Interviewer: The site on this HicB family antitoxin from Selenomonas sets an exposed strand beside a helix with greasy and acidic patches. How can a nanobody satisfy backbone, hydrocarbon and charge at once?

The target is: MAHLPDHYTYPAILQKIGDHYGVYFPDLPGCIATGAAADEAFAAAKEGLALHLWGMEQDGDTIPKPSAVDTLQMKQGDVLCLLDANMFSMRAEMNHRPVKKTLTIPWYLNELAEKHRLNFSQILQSALRDRLSV

The starting nanobody is: QVQLQESGGGLVQAGGSLRLSCAASGSISSIKSMGWYRQAPGKEREQVAGIFRSGITLYADSVKGRFTISRDNDTVYLQMNSLKPEDTAVYYCAASKGPFLAHYRFMKYWGQGTQVTVSS

A model of the two together, with the target as the first chain:
């Protein structure tokens, strides 16, 4: 199996379009994001980049090499930024197959949780996501 | 959740036109982008066009100048002109809660598809 990189970095171009901003990736056609402000558009583009690359990885597509920034055609007013994608985090988030875990907890917590009809699996998952920032 | 309903597919001769519609219903307030994807037999689903709530649009190179995406409230349209036999596919409407459009595997909400057949 080919080992895929844990990180990618691609040039992204911010354009003002009317009252909004668009961000596109010259090397990744169809991966585009928007926002009312530039920082919002870049944040959306960073999330969209990771999702786009995840989709390409799942299909076994050839991941294009990033263009050198000095080869890019830019209009006046465009802003260039290098955006990265953390694919380890993205792949982990997208893998949601359930796995059984057998655990023990203090008796009093079990009694209180059952009395309140808590869902142990959902609580555990929420706590793990929070701790792992996913 | 969100439901998407396509309409407007059919059989048309090369050079002809069709207009596809996609009506969104359900929990639609969070939808930030909608788009059209297509899949020909034996091929991967590919992006055709997309539109954001802001009005920003995108098009695949293969359809630029021939197809126009537009939106009226929660209905998205795809006007397809100068149709070619290679445009033959099942066309799918898709939607995302994020302010981005990306690879089809990310898109969470899908319609059932509508067949477009372009005869030579």
């Amino acid at each position: 199996m080919a080992h895929l990189p844990d990180h990618y970095t691609y040039p992204a171009i911010l354009q003002k379009i009317g009252d909004h901003y668009g961000v596109y990736f010259p090397d990744l056609p169809g991966c585009i994001a928007t926002g009312a402000a530039a920082d919002e558009a870049f944040a959306a583009a960073k999330e969209g980049l990771a999702l786009h690359l995840w989709g390409m990885e799942q299909d076994g597509d050839t991941i294009p090499k990033p263009s050198a920034v000095d080869t890019l055609q830019m209009k006046q007013g465009d802003v260039l930024c290098l955006l990265d994608a953390n694919m380890f985090s993205m792949r982990a988030e997208m893998n949601h197959r359930p796995v059984k875990k057998t655990l023990t907890i203090p008796w009093y917590l079990n009694e209180l949780a059952e009395k309140h009809r808590l869902n142990f699996s959902q609580i555990l998952q929420s706590a793990l996501r929070d701790r792992l920032s996913v | 959740q969100v439901q998407l309903q396509e309409s407007g597919g059919g059989l048309v001769q090369a050079g002809g036109s069709l207009r596809l519609s996609c009506a969104a219903s359900g929990s639609i307030s969070s939808i930030k982008s909608m788009g059209w994807y297509r899949q020909a037999p034996g091929k991967e689903r590919e992006q055709v066009a997309g539109i954001f709530r802001s009005g920003i649009t995108l098009y695949a190179d293969s359809v630029k100048g021939r197809f126009t995406i537009s939106r009226d409230n929660d209905t998205v349209y795809l006007q397809m002109n100068s149709l070619k036999p290679e445009d033959t596919a099942v066309y799918y409407c898709a939607a995302s809660k994020g302010p981005f459009l990306a690879h089809y595997r990310f898109m969470k909400y899908w319609g059932q598809g509508t067949q477009v057949t372009v005869s030579s």

Designer: It starts with CDR3 pairing with the strand at target Ile32 and Thr34, then following the helix to Asp59, while CDR2 covers the strand's side chains. Numbering runs sequentially along each chain. All structures and binding effects here are computed, not measured.

Interviewer: What comes of changing binder Ile56 to Trp, Leu58 to Asn, Ala102 to Gln and Tyr104 to His?

Designer: The variant ranks far worse than the start. The original residues touch target Ile17, Thr34, Ile32, His52 and Asp59. The variant has no reliable placement, so no single change can be blamed.

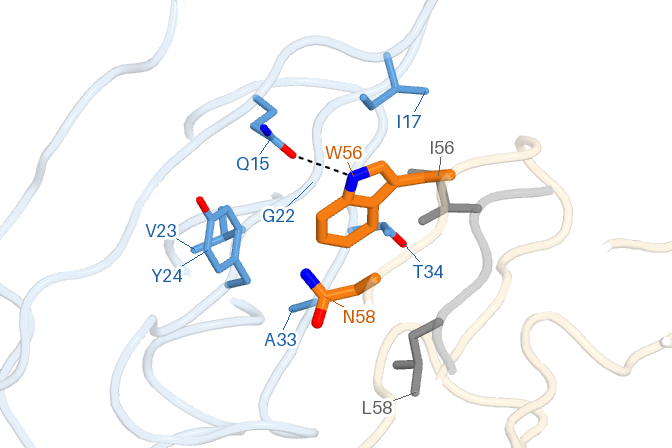
Ile56 to Trp and Leu58 to Asn near target Ile17 and Thr34, with old side chains gray, new ones orange and target residues blue. Only one of the repeated predictions is pictured each time, with dashes for its possible hydrogen bonds; some don't hold up in repeat predictions, and the text doesn't count them.

Interviewer: And binder Phe100 to Asn?

Designer: Predicted affinity falls sharply. The ring lies against target Ala33, Ala44, Glu47, Gly48 and Leu51, whereas Asn reaches only Ala33 and Gly48. A polar amide probably suits this largely nonpolar hollow poorly.

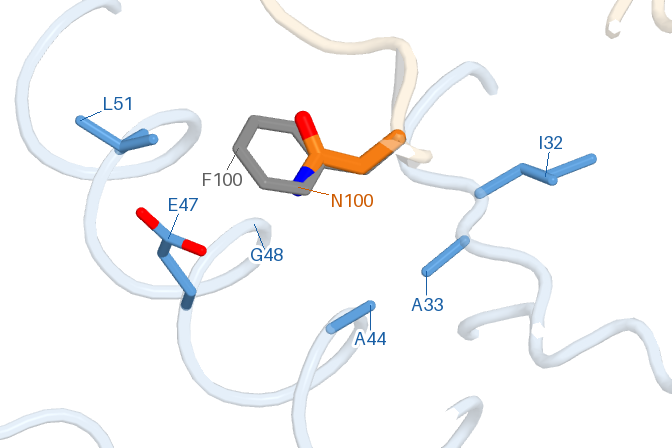
Phe100 to Asn beside target Ala33, Gly48 and Leu51.

Interviewer: What about Phe52 to Leu with Leu58 to Tyr, in the binder's CDR2?

Designer: The pair ranks better and becomes the incumbent. Leu52 keeps target Ile32 and Thr34 and adds Ala33, while Tyr58 trades Ile32 for Pro29 and Gly30, a loop that plausibly suits a flat ring. Binder Ser54 also gains a hydrogen bond to Thr34. Neither change can claim the credit alone.

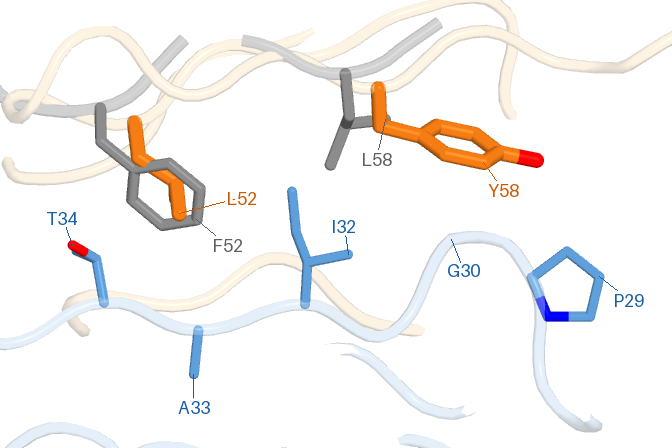
Phe52 to Leu and Leu58 to Tyr beside target Pro29, Gly30, Ile32 and Thr34.

Interviewer: Suppose binder Tyr58 goes to Pro and Leu101 to Val.

Designer: That is predicted to be very harmful. Pro58 leaves the target's Pro29 and Gly30 for Ile32. Val101 keeps the backbone hydrogen bond to Ile32 but no longer nestles against it, and binder Leu52 loses Ile32 and Ala33. Thinner cover over the strand may be the cost.

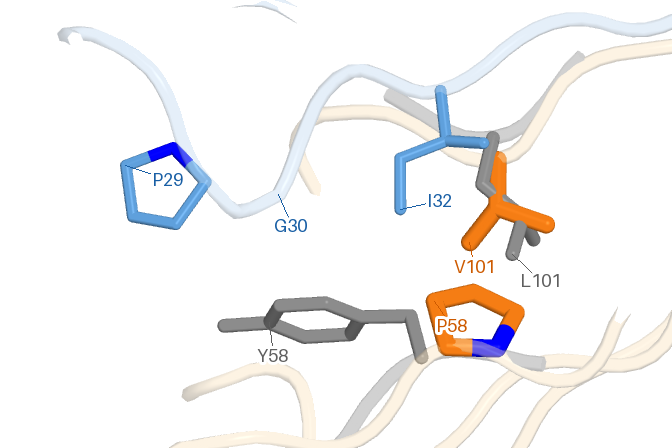
Leu101 to Val and Tyr58 to Pro near target Pro29, Gly30 and Ile32.

Interviewer: How does binder Ser54 to Asp fare?

Designer: It ranks worse. Both residues touch target His20 and hydrogen-bond to Thr34, so the contacts don't explain the drop.

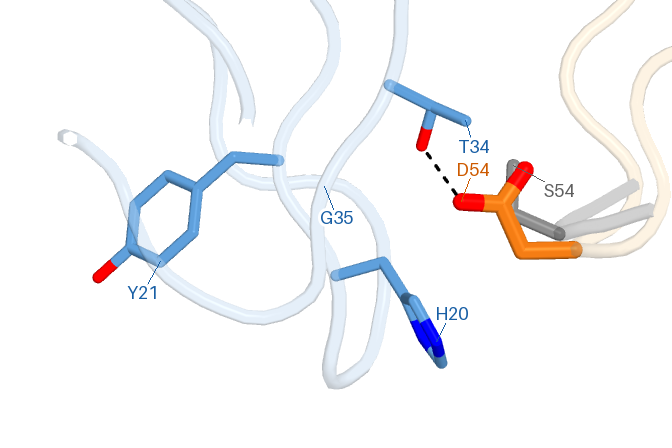
Ser54 to Asp beside target His20 and Thr34.

Interviewer: And binder Phe106 to Met?

Designer: It is predicted to be harmless, with no clear gain, so the incumbent keeps Phe. Either hydrophobic side chain rests on target Leu51, which suggests a ring is optional.

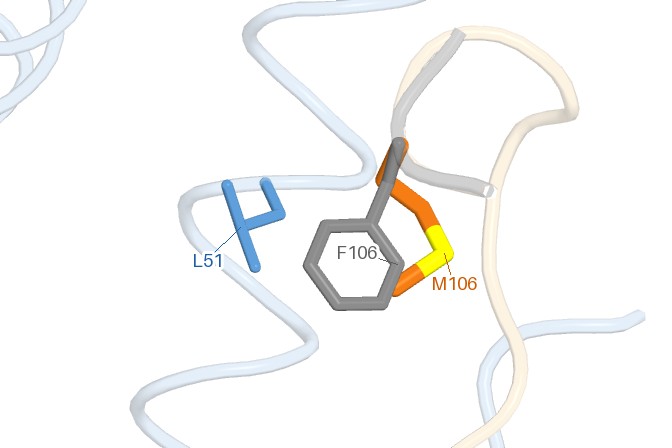
Phe106 to Met against target Leu51.

Interviewer: What does binder Leu101 to Met do?

Designer: Predicted affinity falls steeply. Met retains both the backbone bond and the packing with target Ile32, leaving no obvious cause. Leucine's particular branched shape may matter.

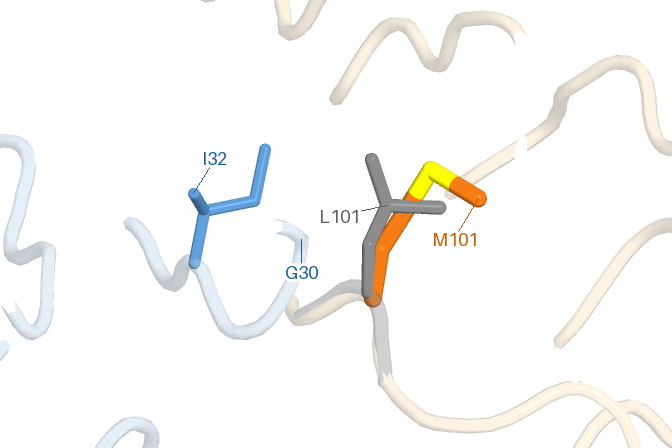
Leu101 to Met near target Gly30 and Ile32.

Interviewer: Take binder Ile56 to Pro with Leu101 to Phe.

Designer: This variant ranks far worse. Pro56 keeps target Ile17 and adds Thr34, which binder Ser54 stops packing against. Phe101 meets Ile32 as Leu does. The contacts reveal little, though the result fits a preference for Leu101.

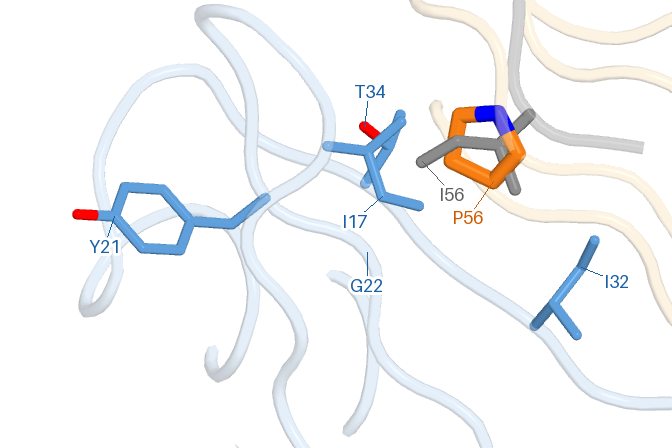
Ile56 to Pro near target Ile17 and Thr34.

Interviewer: What of binder Ile56 to Ser, Pro99 to Leu, Phe100 to Asp and Phe106 to Arg?

Designer: Together they are predicted to be very harmful, and the complex cannot be modelled with confidence. Hydrophobic groups facing target Ile17, Ala33 and Leu51 become polar or charged, and Asp100 would sit near Glu47. Any of these could contribute, as could replacing Pro99, which pairs with Thr34.

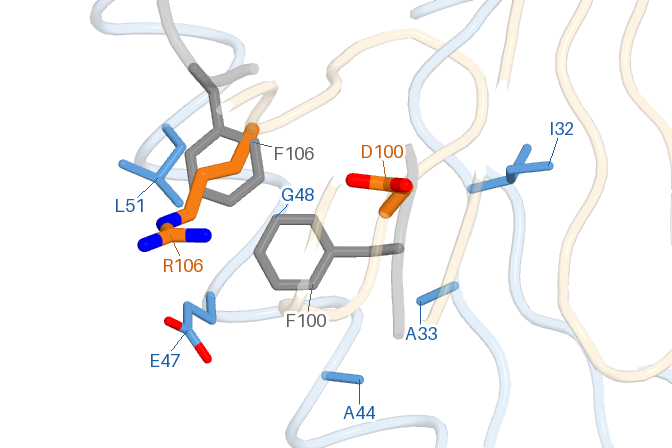
Phe106 to Arg and Phe100 to Asp, laid onto the incumbent's pose near target Ala33, Glu47 and Leu51.

Interviewer: And binder Tyr58 to Leu with His103 to Arg?

Designer: Predicted affinity falls a long way. Arg103 forms salt bridges with target Asp59 and Asp61, but gives up histidine's hydrogen bonds to His52 and the Gly55 backbone. Leu58 keeps Gly30 and loses Pro29. Added charge pairing apparently fails to repay the lost fit, though the two changes can't be separated.

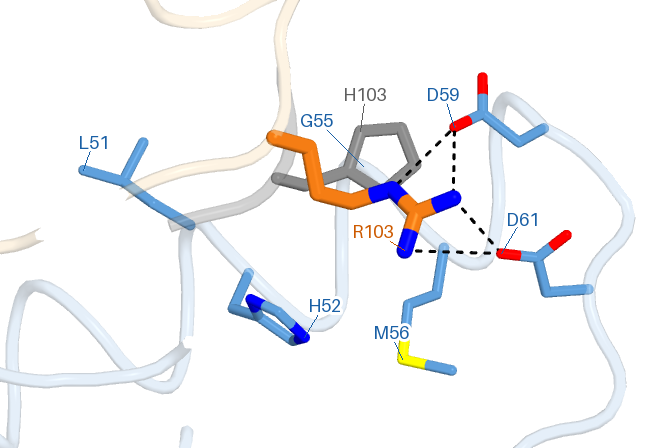
His103 to Arg among target His52, Gly55, Asp59 and Asp61.

Interviewer: How about binder Leu52 to Val, Phe100 to His, Arg105 to Tyr and Phe106 to Ile?

Designer: The combination ranks far worse. Val52 retains only target Thr34. His100 hydrogen-bonds to Glu47 but loses Leu51, which Ile106 still touches. Tyr105 replaces the salt bridge to Asp59 with a hydrogen bond. Both lost packing and lost charge are plausible causes.

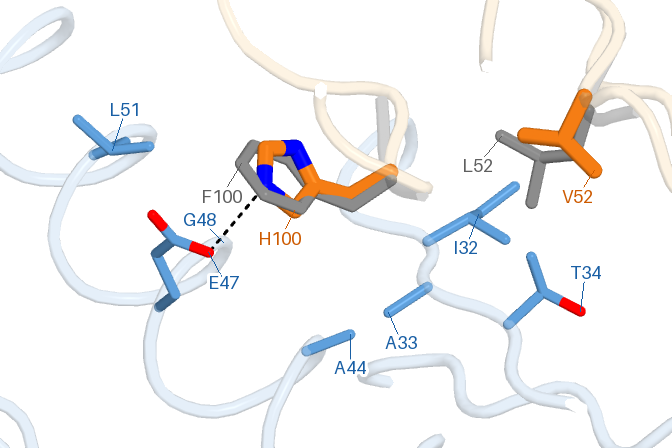
Phe100 to His and Leu52 to Val near target Ile32, Thr34, Glu47 and Leu51.

Interviewer: What happens with binder Ser54 to Asp, Pro99 to Asn, Phe100 to Ala and Ala102 to Gly?

Designer: Predicted affinity rises, and this becomes the incumbent. Asn99 keeps the backbone bond to target Thr34 and now packs against it too. Ala100 touches only Ala33, while Gly102 and Asp54 merely graze the target. Binder Ile56 gains Gly22, and Phe106 gains His52.

Smaller side chains may let the loop settle differently, but no change is isolated here. Asp54 alone ranks worse in the earlier setting, so it may just be a passenger. The ring at 100 proves dispensable in this company, which suggests that Asn's trouble there involves more than lost bulk.

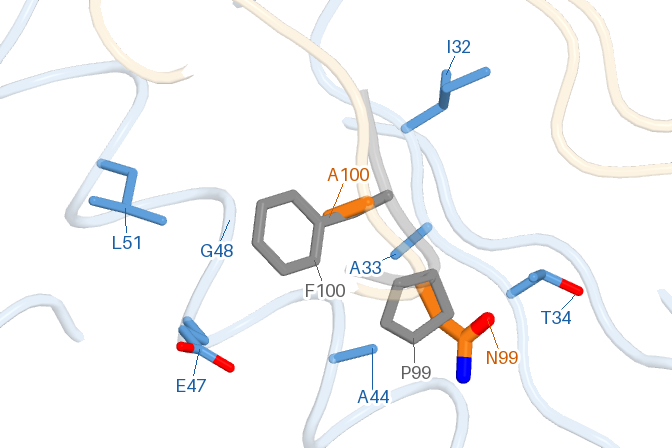
Phe100 to Ala and Pro99 to Asn near target Ala33, Thr34 and Leu51.

Interviewer: From there, binder Leu101 to Trp?

Designer: It is predicted to be harmful. Trp preserves the contacts with target Ile32, while binder Ile56 loses Gly22 and Asp54 gains a hydrogen bond to Thr34. The bulky ring may nudge CDR2, and again leucine seems the better shape.

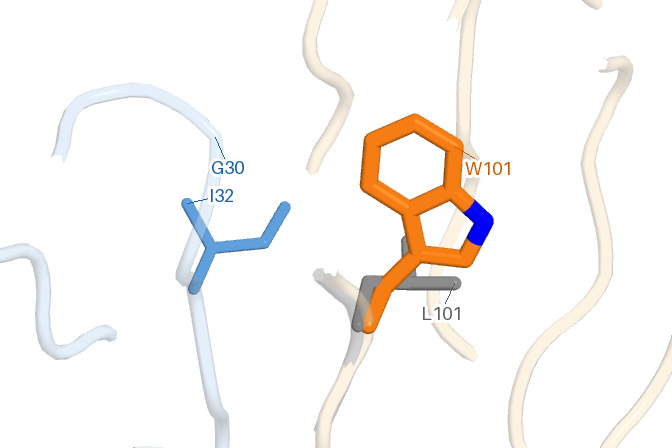
Leu101 to Trp near target Gly30 and Ile32.

Interviewer: And binder Phe106 to Met on this incumbent?

Designer: Here it ranks better and is carried forward. Both residues touch target Leu51 and His52, so the contacts alone give no reason. When the same change is neutral, this position reaches only Leu51, so perhaps flexible Met fits better once His52 is also in play.

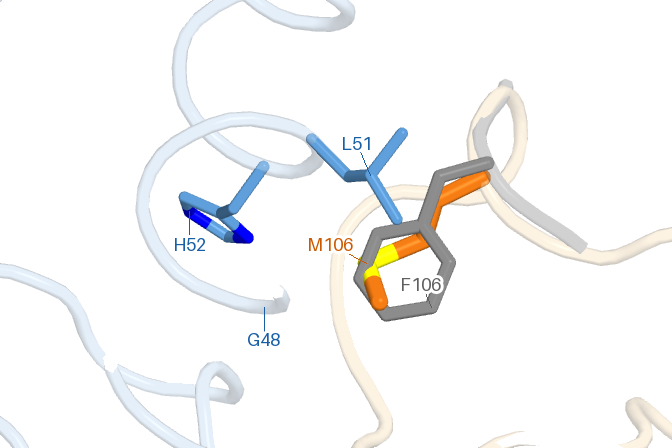
Phe106 to Met beside target Leu51 and His52.

Interviewer: What about binder Leu52 to Tyr with Leu101 to Ser?

Designer: Predicted affinity falls heavily. Tyr52 loses target Ala33, and Ser101 keeps its backbone bond but stops packing on Ile32. Binder Gln47 also loses its hydrogen bond to Gly30, and Ile56 its contact with Gly22. Either change could disturb the fit along the strand.

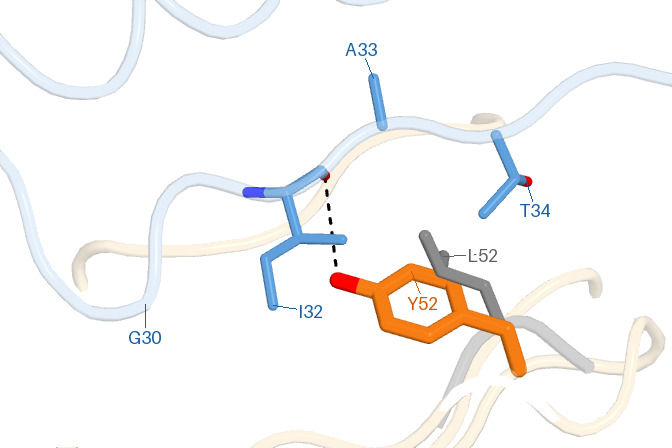
Leu52 to Tyr near target Ile32, Ala33 and Thr34.

Interviewer: Which design stands best overall?

Designer: The one carrying Leu52, Asp54, Tyr58, Asn99, Ala100, Gly102 and Met106. It ranks far better than the start, and its interface is confidently predicted.

Its sequence is: QVQLQESGGGLVQAGGSLRLSCAASGSISSIKSMGWYRQAPGKEREQVAGILRDGITYYADSVKGRFTISRDNDTVYLQMNSLKPEDTAVYYCAASKGNALGHYRMMKYWGQGTQVTVSS

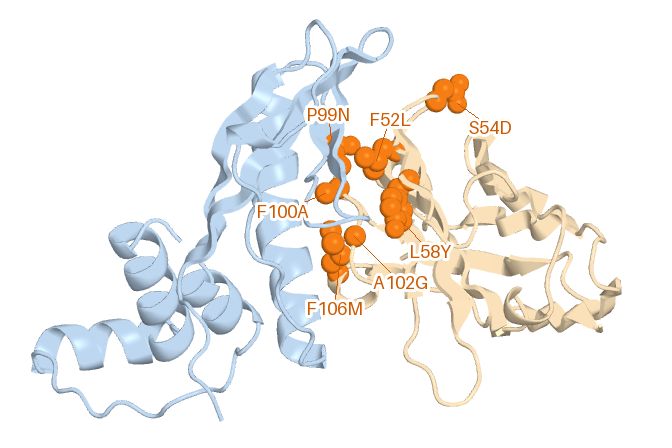
The final complex, with the target pale blue, the binder pale orange and side chains that differ from the start as orange spheres.

Interviewer: So what does this target want from a binder?

Designer: The predictions favor backbone pairing from binder positions 99 and 101 to target Thr34 and Ile32, with nonpolar cover from Leu52, Ile56, Tyr58 and Leu101. Along the helix, the best model places flexible Met106 on target Leu51 and His52, and binder His103, Tyr104 and Arg105 around Asp59, offering hydrogen bonds and a positive charge. Binder Arg53 also pairs with target Asp19, though no variant probes it. Small residues at 100 and 102 are favored as a package with Asn99 and Asp54.

The predictions argue against replacing Leu101, even with another hydrophobic residue, and against polar or charged side chains at 100. With less certainty, since other changes come along, they also discourage giving up His103 or Arg105.